Nanobody mutants against a DUF309 domain-containing protein

Target, a DUF309 domain-containing protein from the Bacteroidota/Chlorobiota group: MSAYTRSRLITAVNKFNEQDYFECHEILEDIWFDVHDSTKDIYQGLLHYATALYHLTGKNNIKGTFMQLEKAADKLSVFTENFQGIDIPKVLRQIKSLHKRLTKGEAPKRLPRLKIT

Starting nanobody: QVQLVESGGGLVQAGDSLRLSCAASGLTYPLSFMGWFRQAPGREREFVASIRWSGSTYYGTDSVKGRFAISRDNAKNTMYLQMNSLKPEDTAVYYCAADYIYISLKDLDYWGQGTQVTVSS

Folding the sequences together gives this model.
């Protein structure tokens, strides 16, 4: 992964953690468009995750949130290791935890955060 | 509360066919994952086959592939395992497992109590 791509990924994670899901989505989409190997699915999965949180926080669109969380999990679940400082299995557990809370009709007390090292 | 109930197990002879069913109830959302695991006495539980809501299927080992066929009826929330050309080594308790969202085979929330399949030589 190039230094340019890593810089964009760090920026996307920061935007996610600032709850700027629109900008996070836009950055991840740009990376996704540039990438042509199997890692394309990781960026697509993270993009779906940001979109899910946009639906949850910006529109209170629970159906859209579920759909995007499932798409995120579908793309990410084939990866079992750390990707460029992001613990993909941990992100998957966050997605499942949020999905499970929402199936009970519960709002999250805290919005999830991404960690990149 | 999600409940998974297996049925269709029994005692059969080598070469016979058997069809297992797993009926899901108590759902608040579609199950993205449904699958079968099996455990023979003294052995670790092993993955047999799974099917996603989309219909995509996955099989555990080569010995299962080609002999077993997994399917699901989303309208009935029921999954099936067609087992053909059964061998004594297929003898096991077969468990249904499911989840609303799939992340790994090691993290499945819902399990049935199992149905015994015994294949005599």
């Amino acid at each position: 992964m190039s230094a340019y791509t890593r810089s964009r990924l760090i920026t996307a994670v920061n935007k996610f953690n600032e709850q700027d899901y629109f900008e996070c989505h836009e950055i991840l989409e740009d990376i996704w468009f540039d990438v042509h190997d199997s890692t394309k699915d990781i960026y697509q999965g993270l993009l779906h995750y940001a979109t899910a949180l946009y639906h949850l926080t910006g529109k209170n669109n629970i159906k859209g949130t579920f759909m995007q969380l499932e798409k995120a999990a579908d793309k990410l679940s084939v990866f079992t290791e750390n990707f460029q400082g992001i613990d993909i299995p941990k992100v998957l557990r966050q997605i499942k935890s949020l999905h499970k809370r929402l199936t009970k009709g519960e709002a999250p007390k805290r919005l999830p955060r991404l960690k990149i090292t | 509360q999600v409940q998974l109930v297996e049925s269709g197990g029994g005692l059969v002879q080598a070469g016979d066919s058997l069809r297992l069913s797993c009926a899901a109830s108590g759902l608040t959302y579609p199950l993205s994952f449904m699958g079968w695991f099996r455990q023979a006495p003294g052995r670790e539980r092993e993955f047999v086959a799974s099917i996603r809501w989309s219909g995509s299927t996955y099989y555990g080992t080569d010995s299962v592939k080609g002999r077993f066929a997994i399917s699901r009826d989303n309208a009935k929330n029921t999954m099936y395992l067609q087992m053909n050309s059964l061998k004594p080594e297929d003898t096991a308790v077969y468990y249904c497992a499911a989840d609303y969202i799939y992340i790994s085979l090691k993290d499945l929330d819902y399990w049935g109590q199992g149905t015994q399949v015994t294949v005599s030589s």

The site lay on a helical surface of the target, with Phe66, Leu69, Glu70, Ala73, Asp74 and Ser77 along one stretch and Leu92, Arg93, Ile95, Lys96, His99, Lys100 and Thr103 along another. Every structure and binding outcome described here was computed, and none was measured. Residues were numbered sequentially along each chain, without an antibody numbering scheme. Each mutant was made from the incumbent, the best design up to that point, and compared with it.

Serine 32 to valine, in CDR1, made predicted binding stronger. The starting nanobody could not be placed reliably on the target, whereas the mutant took up a position with Val32 grazing target Glu70. So light a contact did not explain the gain by itself. This mutant became the incumbent.

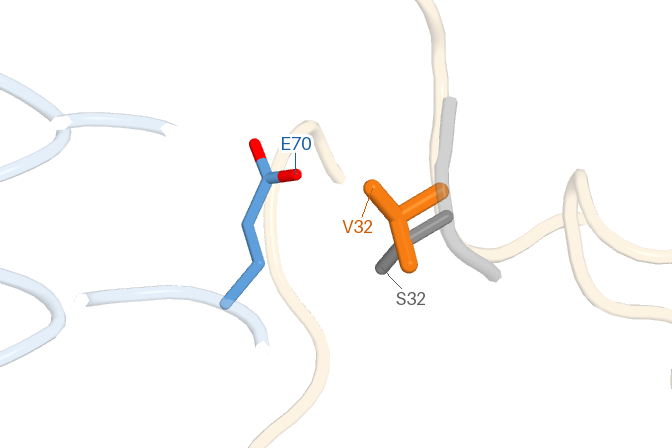
Serine 32 to valine beside target Glu70, with the old side chain gray, the new one orange and the target blue. Dashes in these pictures mark polar contacts in a single prediction; the text follows the consensus of the predictions, so the two can differ.

Tyrosine 100 to glutamate and serine 104 to glycine, made together in CDR3, were favored by the calculation. Tyr100 had only skimmed target Glu70, His99 and Thr103. Glu100 formed a salt bridge with target Lys100, as did the neighboring binder Asp99. Gly104 brushed target Ser77, where the serine had held no lasting contact. Charge pairing was a plausible source of the gain, though neither mutation was tested alone. Both were carried forward.

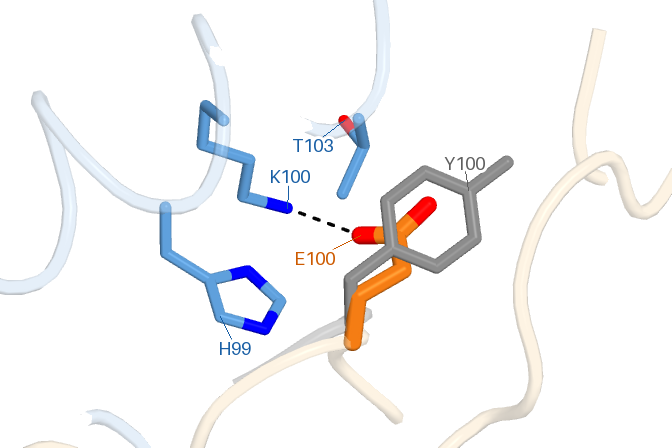
Tyrosine 100 to glutamate, with target His99, Lys100 and Thr103.

With aspartate 99 to asparagine, predicted binding was much weaker. Asp99 had formed salt bridges with target Lys96 and Lys100, and the mutant had no dependable placement. Asparagine is nearly the same shape but neutral, which suggested that the negative charge mattered here. The incumbent stayed.

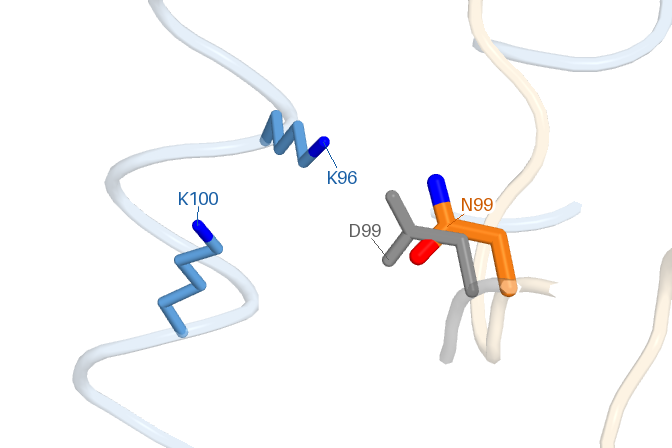
Aspartate 99 to asparagine, with target Lys96 and Lys100.

Isoleucine 101 to phenylalanine, combined with glycine 104 to alanine, was strongly disfavored by the calculation. Ile101 of CDR3 had nestled among target Glu70, Ala73, Lys96 and His99, with Gly104 just reaching target Ser77. The mutant no longer docked convincingly. The ring may have been too bulky, or alanine may have restricted the loop, and the pair was dropped with the cause unresolved.

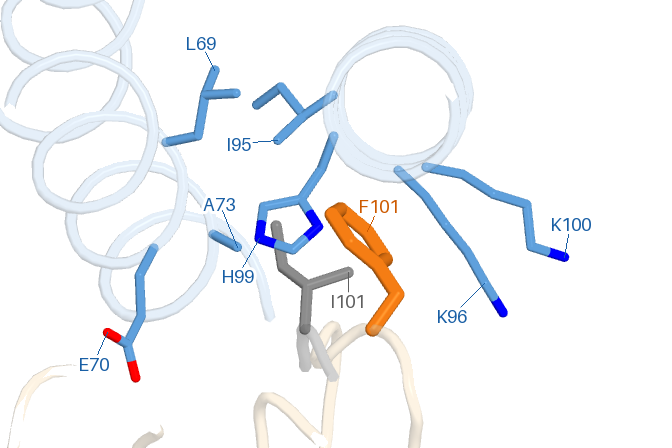
Isoleucine 101 to phenylalanine among target Leu69, Glu70, Ala73, Ile95, Lys96, His99 and Lys100.

Changing isoleucine 103 to proline greatly weakened predicted binding. This CDR3 isoleucine had rested against target Leu92, Arg93 and Lys96, and with proline the arrangement of the complex became uncertain. Proline has less reach and constrains the backbone, so either lost packing or a distorted loop could have been responsible.

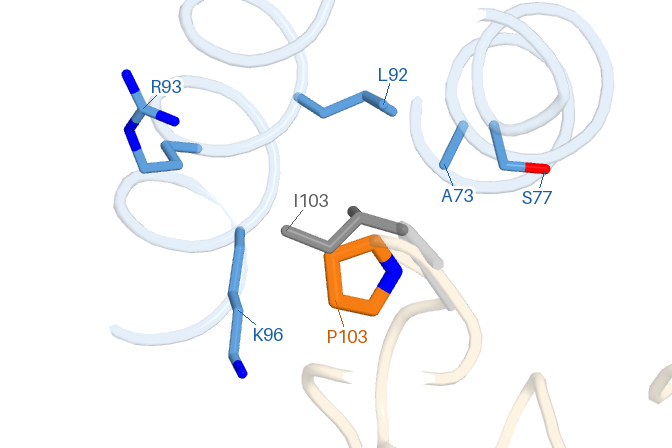
Isoleucine 103 to proline, with target Ala73, Ser77, Leu92, Arg93 and Lys96.

Aspartate 107 to alanine, also in CDR3, left predicted binding essentially unchanged. The salt bridge to target Lys96 disappeared, but the backbone hydrogen bond to that residue survived. The charge appeared dispensable, perhaps because other acidic side chains in the loop also paired with Lys96. The incumbent kept Asp107.

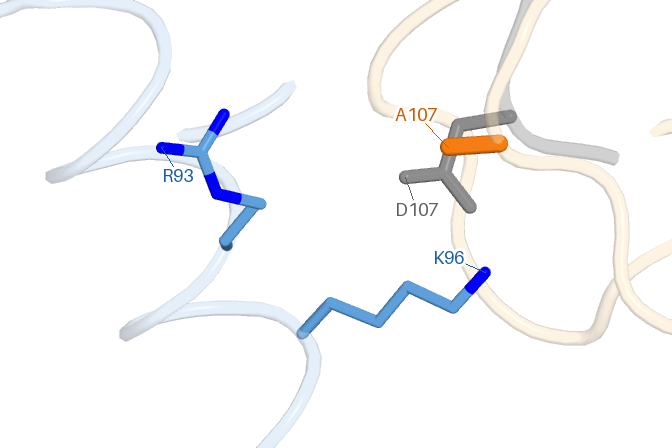
Aspartate 107 to alanine, with target Arg93 and Lys96.

Predicted binding was far weaker for the mutant carrying aspartate 99 to glutamate and glutamate 100 to valine. In the incumbent, Asp99 had paired with target Lys96 and Lys100, and Glu100 with Lys100. The mutant gave no trustworthy complex. Lengthening the first side chain could have misplaced its charge, while valine removed the charge of the second, and these effects could not be separated.

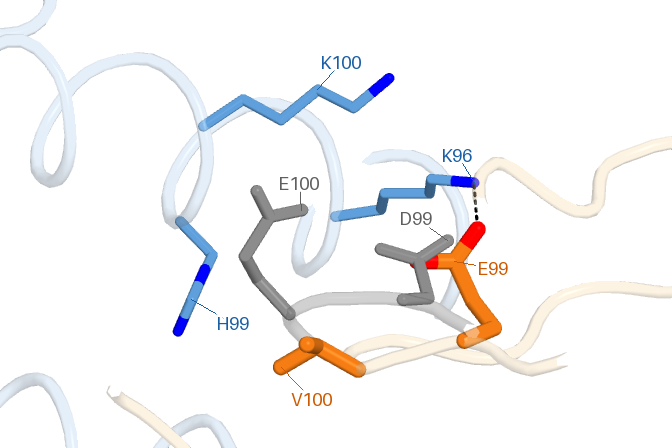
Aspartate 99 to glutamate and glutamate 100 to valine, with target Lys96, His99 and Lys100.

Isoleucine 101 to glutamine was heavily disfavored by the calculation. The packing against target Glu70, Ala73, Lys96 and His99 gave way to an ill-defined complex. Charged residues also offer nonpolar surface along their carbon chains, and a branched hydrocarbon probably suited this patch better than a flexible amide.

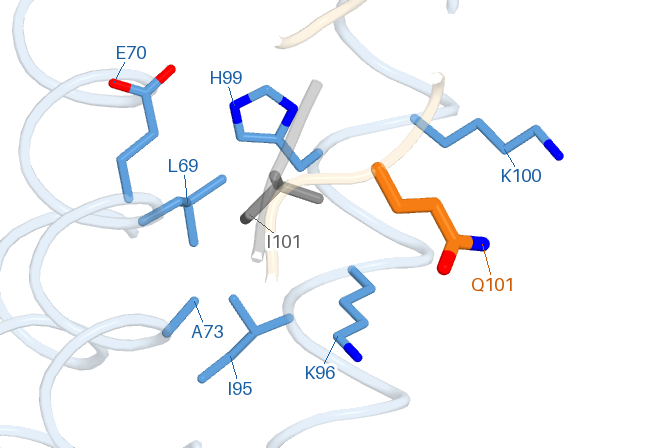
Isoleucine 101 to glutamine among target Leu69, Glu70, Ala73, Ile95, Lys96, His99 and Lys100.

Tyrosine 29 to phenylalanine together with tyrosine 102 to serine gave much weaker predicted binding. In CDR1, Tyr29 had lain against target Phe66, His99 and Thr103 and hydrogen bonded to Glu70. In CDR3, Tyr102 had covered target Ser77. The mutant lacked the hydroxyl of the first and the ring of the second and could not be positioned with confidence. Either loss might have been the cause.

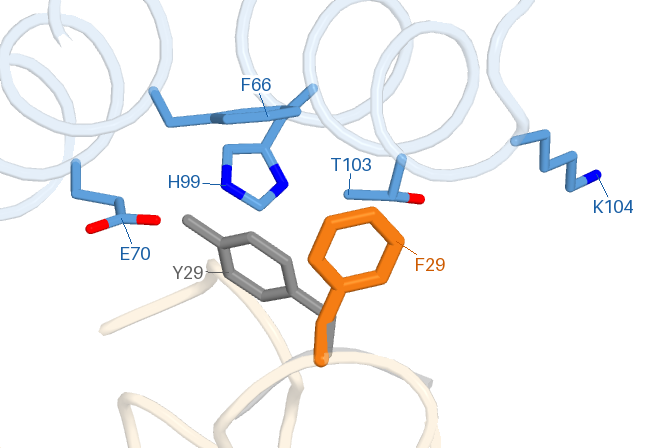
Tyrosine 29 to phenylalanine, overlaid on the earlier design's pose, with target Phe66, Glu70, His99, Thr103 and Lys104.

Valine 32 to isoleucine with tyrosine 102 to aspartate was strongly disfavored by the calculation. Ile32 made fuller contact with target Glu70 than valine had, but Asp102 traded the packing at target Ser77 for a negative charge near target Asp74. Elsewhere, binder Asp99 lost its salt bridge to Lys100, Asp107 its bridge to Lys96, and Ile103 its contact with Arg93. Repulsion from Asp74 may have displaced CDR3, although a contribution from Ile32 was not excluded.

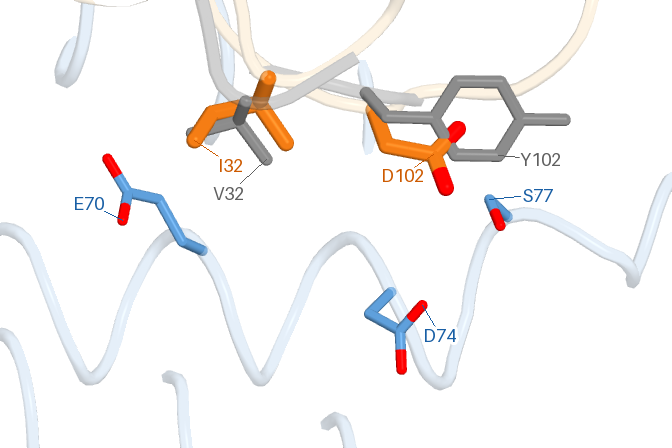
Valine 32 to isoleucine and tyrosine 102 to aspartate, with target Glu70, Asp74 and Ser77.

After arginine 52 to valine, in CDR2, predicted binding was far weaker. Neither residue touched the target consistently, yet binder Asp99 and Glu100 lost their salt bridges to target Lys100. Contacts at position 52 offered no explanation, and an indirect effect on CDR3 remained a guess. Arg52 was retained.

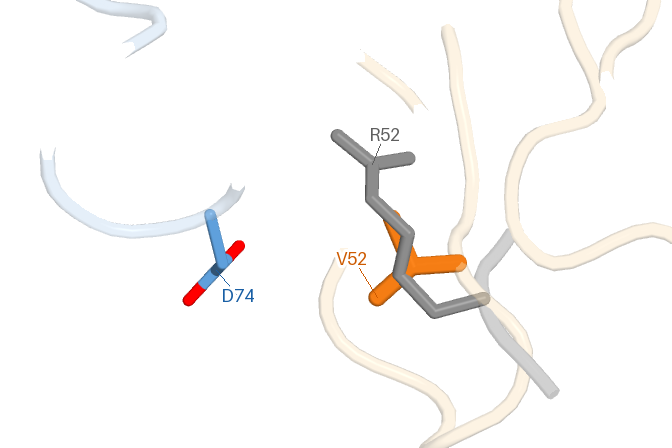
Arginine 52 to valine, with target Asp74.

Tyrosine 29 to valine was neither favored nor disfavored by the calculation. Valine still leaned on target Thr103 but gave up the packing with Phe66 and His99 and the hydrogen bond to Glu70. The tyrosine therefore seemed to contribute less than its contacts implied. With no gain, the incumbent stood.

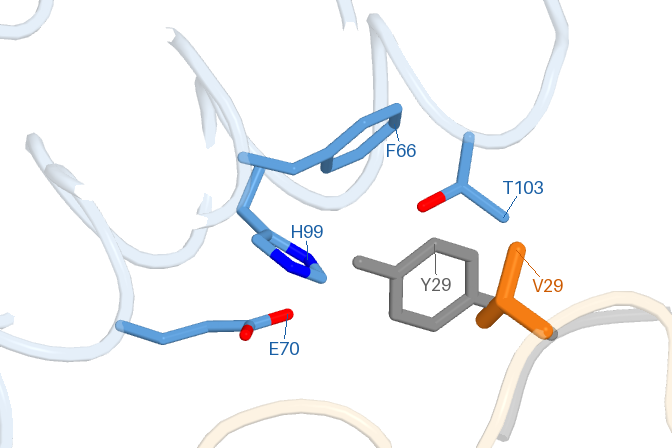
Tyrosine 29 to valine, with target Phe66, Glu70, His99 and Thr103.

Tyrosine 29 to arginine strengthened predicted binding. Arginine preserved the packing against target Phe66 and Thr103, let go of His99, and replaced the hydrogen bond to Glu70 with a salt bridge. A long carbon chain with a positive tip plausibly matched this spot, where nonpolar surface adjoined an acid. This mutant became the incumbent.

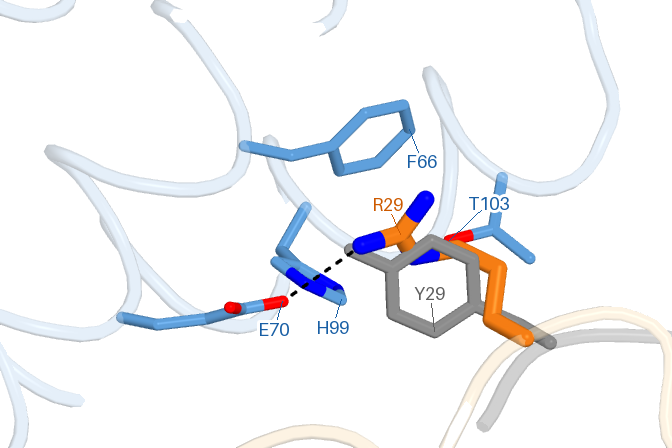
Tyrosine 29 to arginine, with target Phe66, Glu70, His99 and Thr103.

Tyrosine 58 to lysine, in CDR2, made no appreciable difference to predicted binding. Position 58 had no persistent contact with the target before or after. A salt bridge appeared between binder Arg52 and target Asp74 without any net benefit, and the mutation was not kept.

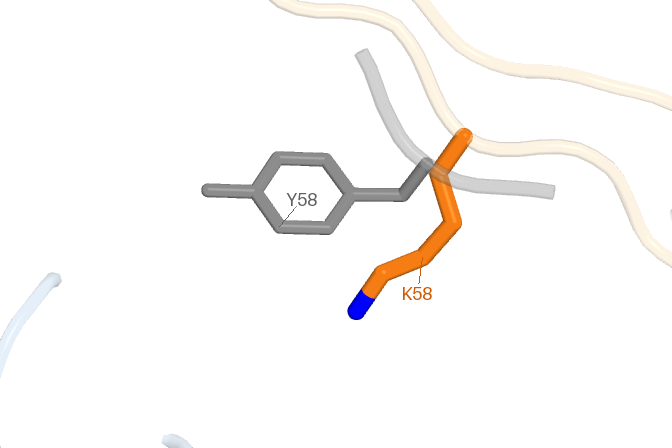
Tyrosine 58 to lysine, with no target residue near enough to draw.

For glycine 104 to threonine, predicted binding was much weaker. The light touch on target Ser77 vanished and the interface shifted. Binder Arg29 moved from target Thr103 to His99, while binder Val32 packed against target Asp74 and binder Ser54 hydrogen bonded to it. Binder Asp99 and Glu100 lost their salt bridges to target Lys100. A branched residue may have denied CDR3 a conformation open to glycine, at a cost the new contacts did not repay.

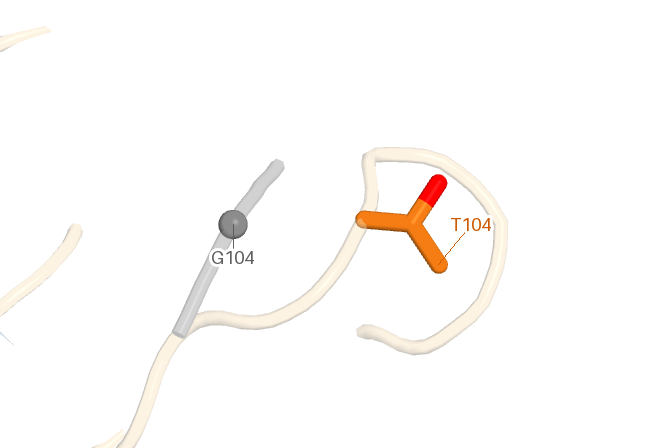
Glycine 104 to threonine, with no target residue near enough to draw.

Aspartate 109 to glutamate, in CDR3, was disfavored by the calculation. Either acid formed salt bridges with target Lys96 and Lys100, so the contacts did not account for the difference. The shorter aspartate may have held its charge in place more easily, and it was retained.

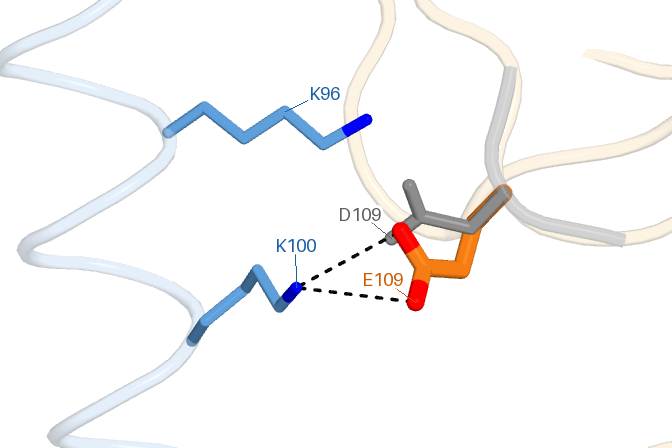
Aspartate 109 to glutamate, with target Lys96 and Lys100.

Arginine 29 to methionine sharply weakened predicted binding. Methionine lay against target Phe66, His99 and Thr103 but could not form the salt bridge with Glu70. Since a long neutral side chain kept the packing and still fell well short, arginine's advantage probably came from its charge.

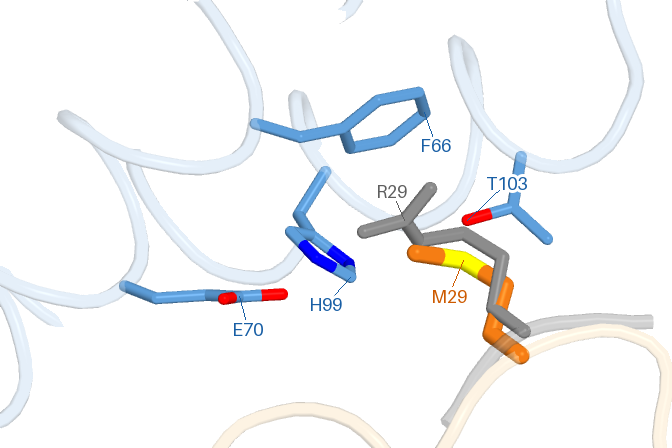
Arginine 29 to methionine, with target Phe66, Glu70, His99 and Thr103.

Aspartate 99 to isoleucine was strongly disfavored by the calculation. A hydrocarbon could not replace the salt bridges to target Lys96 and Lys100, and no reliable docking emerged. As with asparagine, the loss of the negative charge was the likely cause.

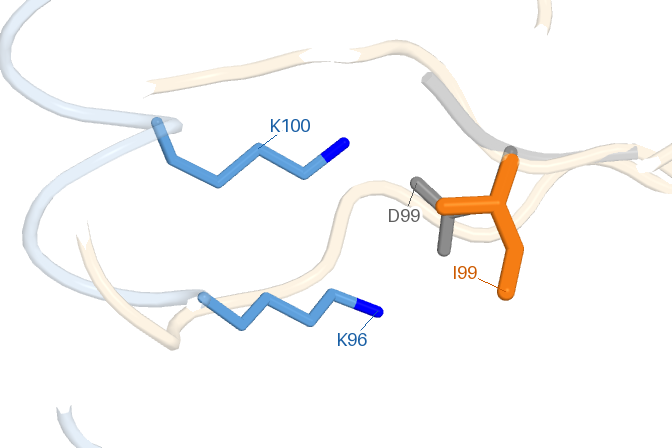
Aspartate 99 to isoleucine, overlaid on the earlier design's pose, with target Lys96 and Lys100.

With threonine 28 to leucine, in CDR1, predicted binding was stronger. Threonine had scarcely reached target Thr103, whereas leucine settled against it, presumably burying more nonpolar surface. The mutation was kept.

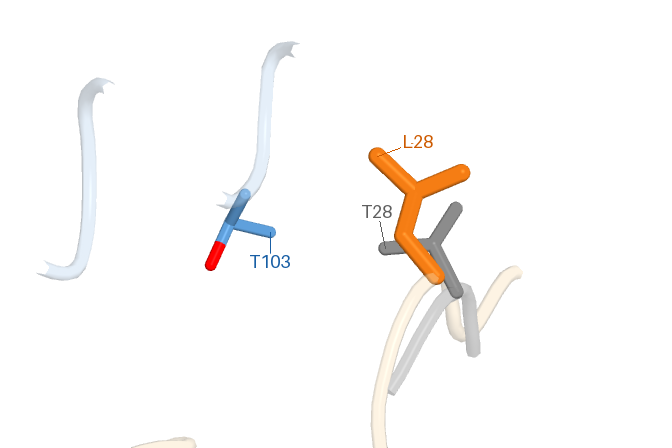
Threonine 28 to leucine, with target Thr103.

That mutant was the best design overall, with far stronger predicted binding than the start and a confidently modelled interface. It carried threonine 28 to leucine, tyrosine 29 to arginine, serine 32 to valine, tyrosine 100 to glutamate and serine 104 to glycine.

Final nanobody: QVQLVESGGGLVQAGDSLRLSCAASGLLRPLVFMGWFRQAPGREREFVASIRWSGSTYYGTDSVKGRFAISRDNAKNTMYLQMNSLKPEDTAVYYCAADEIYIGLKDLDYWGQGTQVTVSS

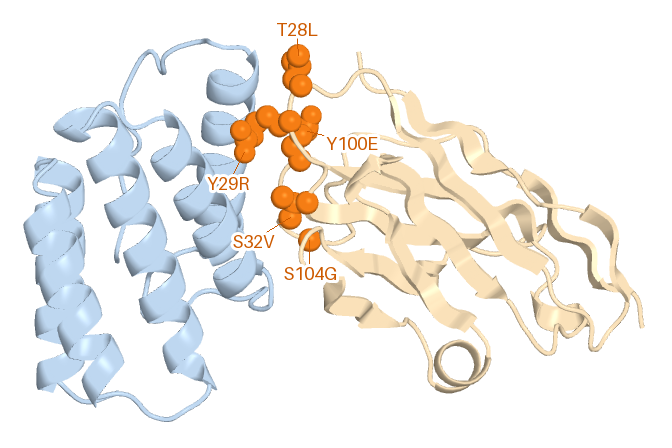
The whole final complex, with the target pale blue, the binder pale orange and side chains that differ from the start as orange spheres.

Taken together, the predictions favored a CDR3 that presented acids to target Lys96 and Lys100. Aspartate was preferred at binder positions 99 and 109, and Glu100 was favored jointly with Gly104, whereas the charge of Asp107 could be spared. The same loop supplied aliphatic packing, with Ile101 among target Leu69, Glu70, Ala73, Lys96 and His99, and Ile103 against Leu92, Arg93 and Lys96. Binder Tyr102 covered target Ser77, though it was never changed alone. In CDR1, the predictions favored a long positive side chain at 29 and valine at 32 toward target Glu70, and leucine at 28 against target Thr103.

The predictions disfavored neutral residues at binder position 99, glutamine at 101, proline at 103, threonine at 104 and a longer acid at 109. On the less certain evidence of paired mutations, they also argued against an aromatic ring at 101 and an acid at 102, close to target Asp74. Arg52 and Gly104 appeared worth preserving despite making little direct contact, since valine at 52 and threonine at 104 each cost the modelled salt bridges from binder Asp99 and Glu100 to target Lys100.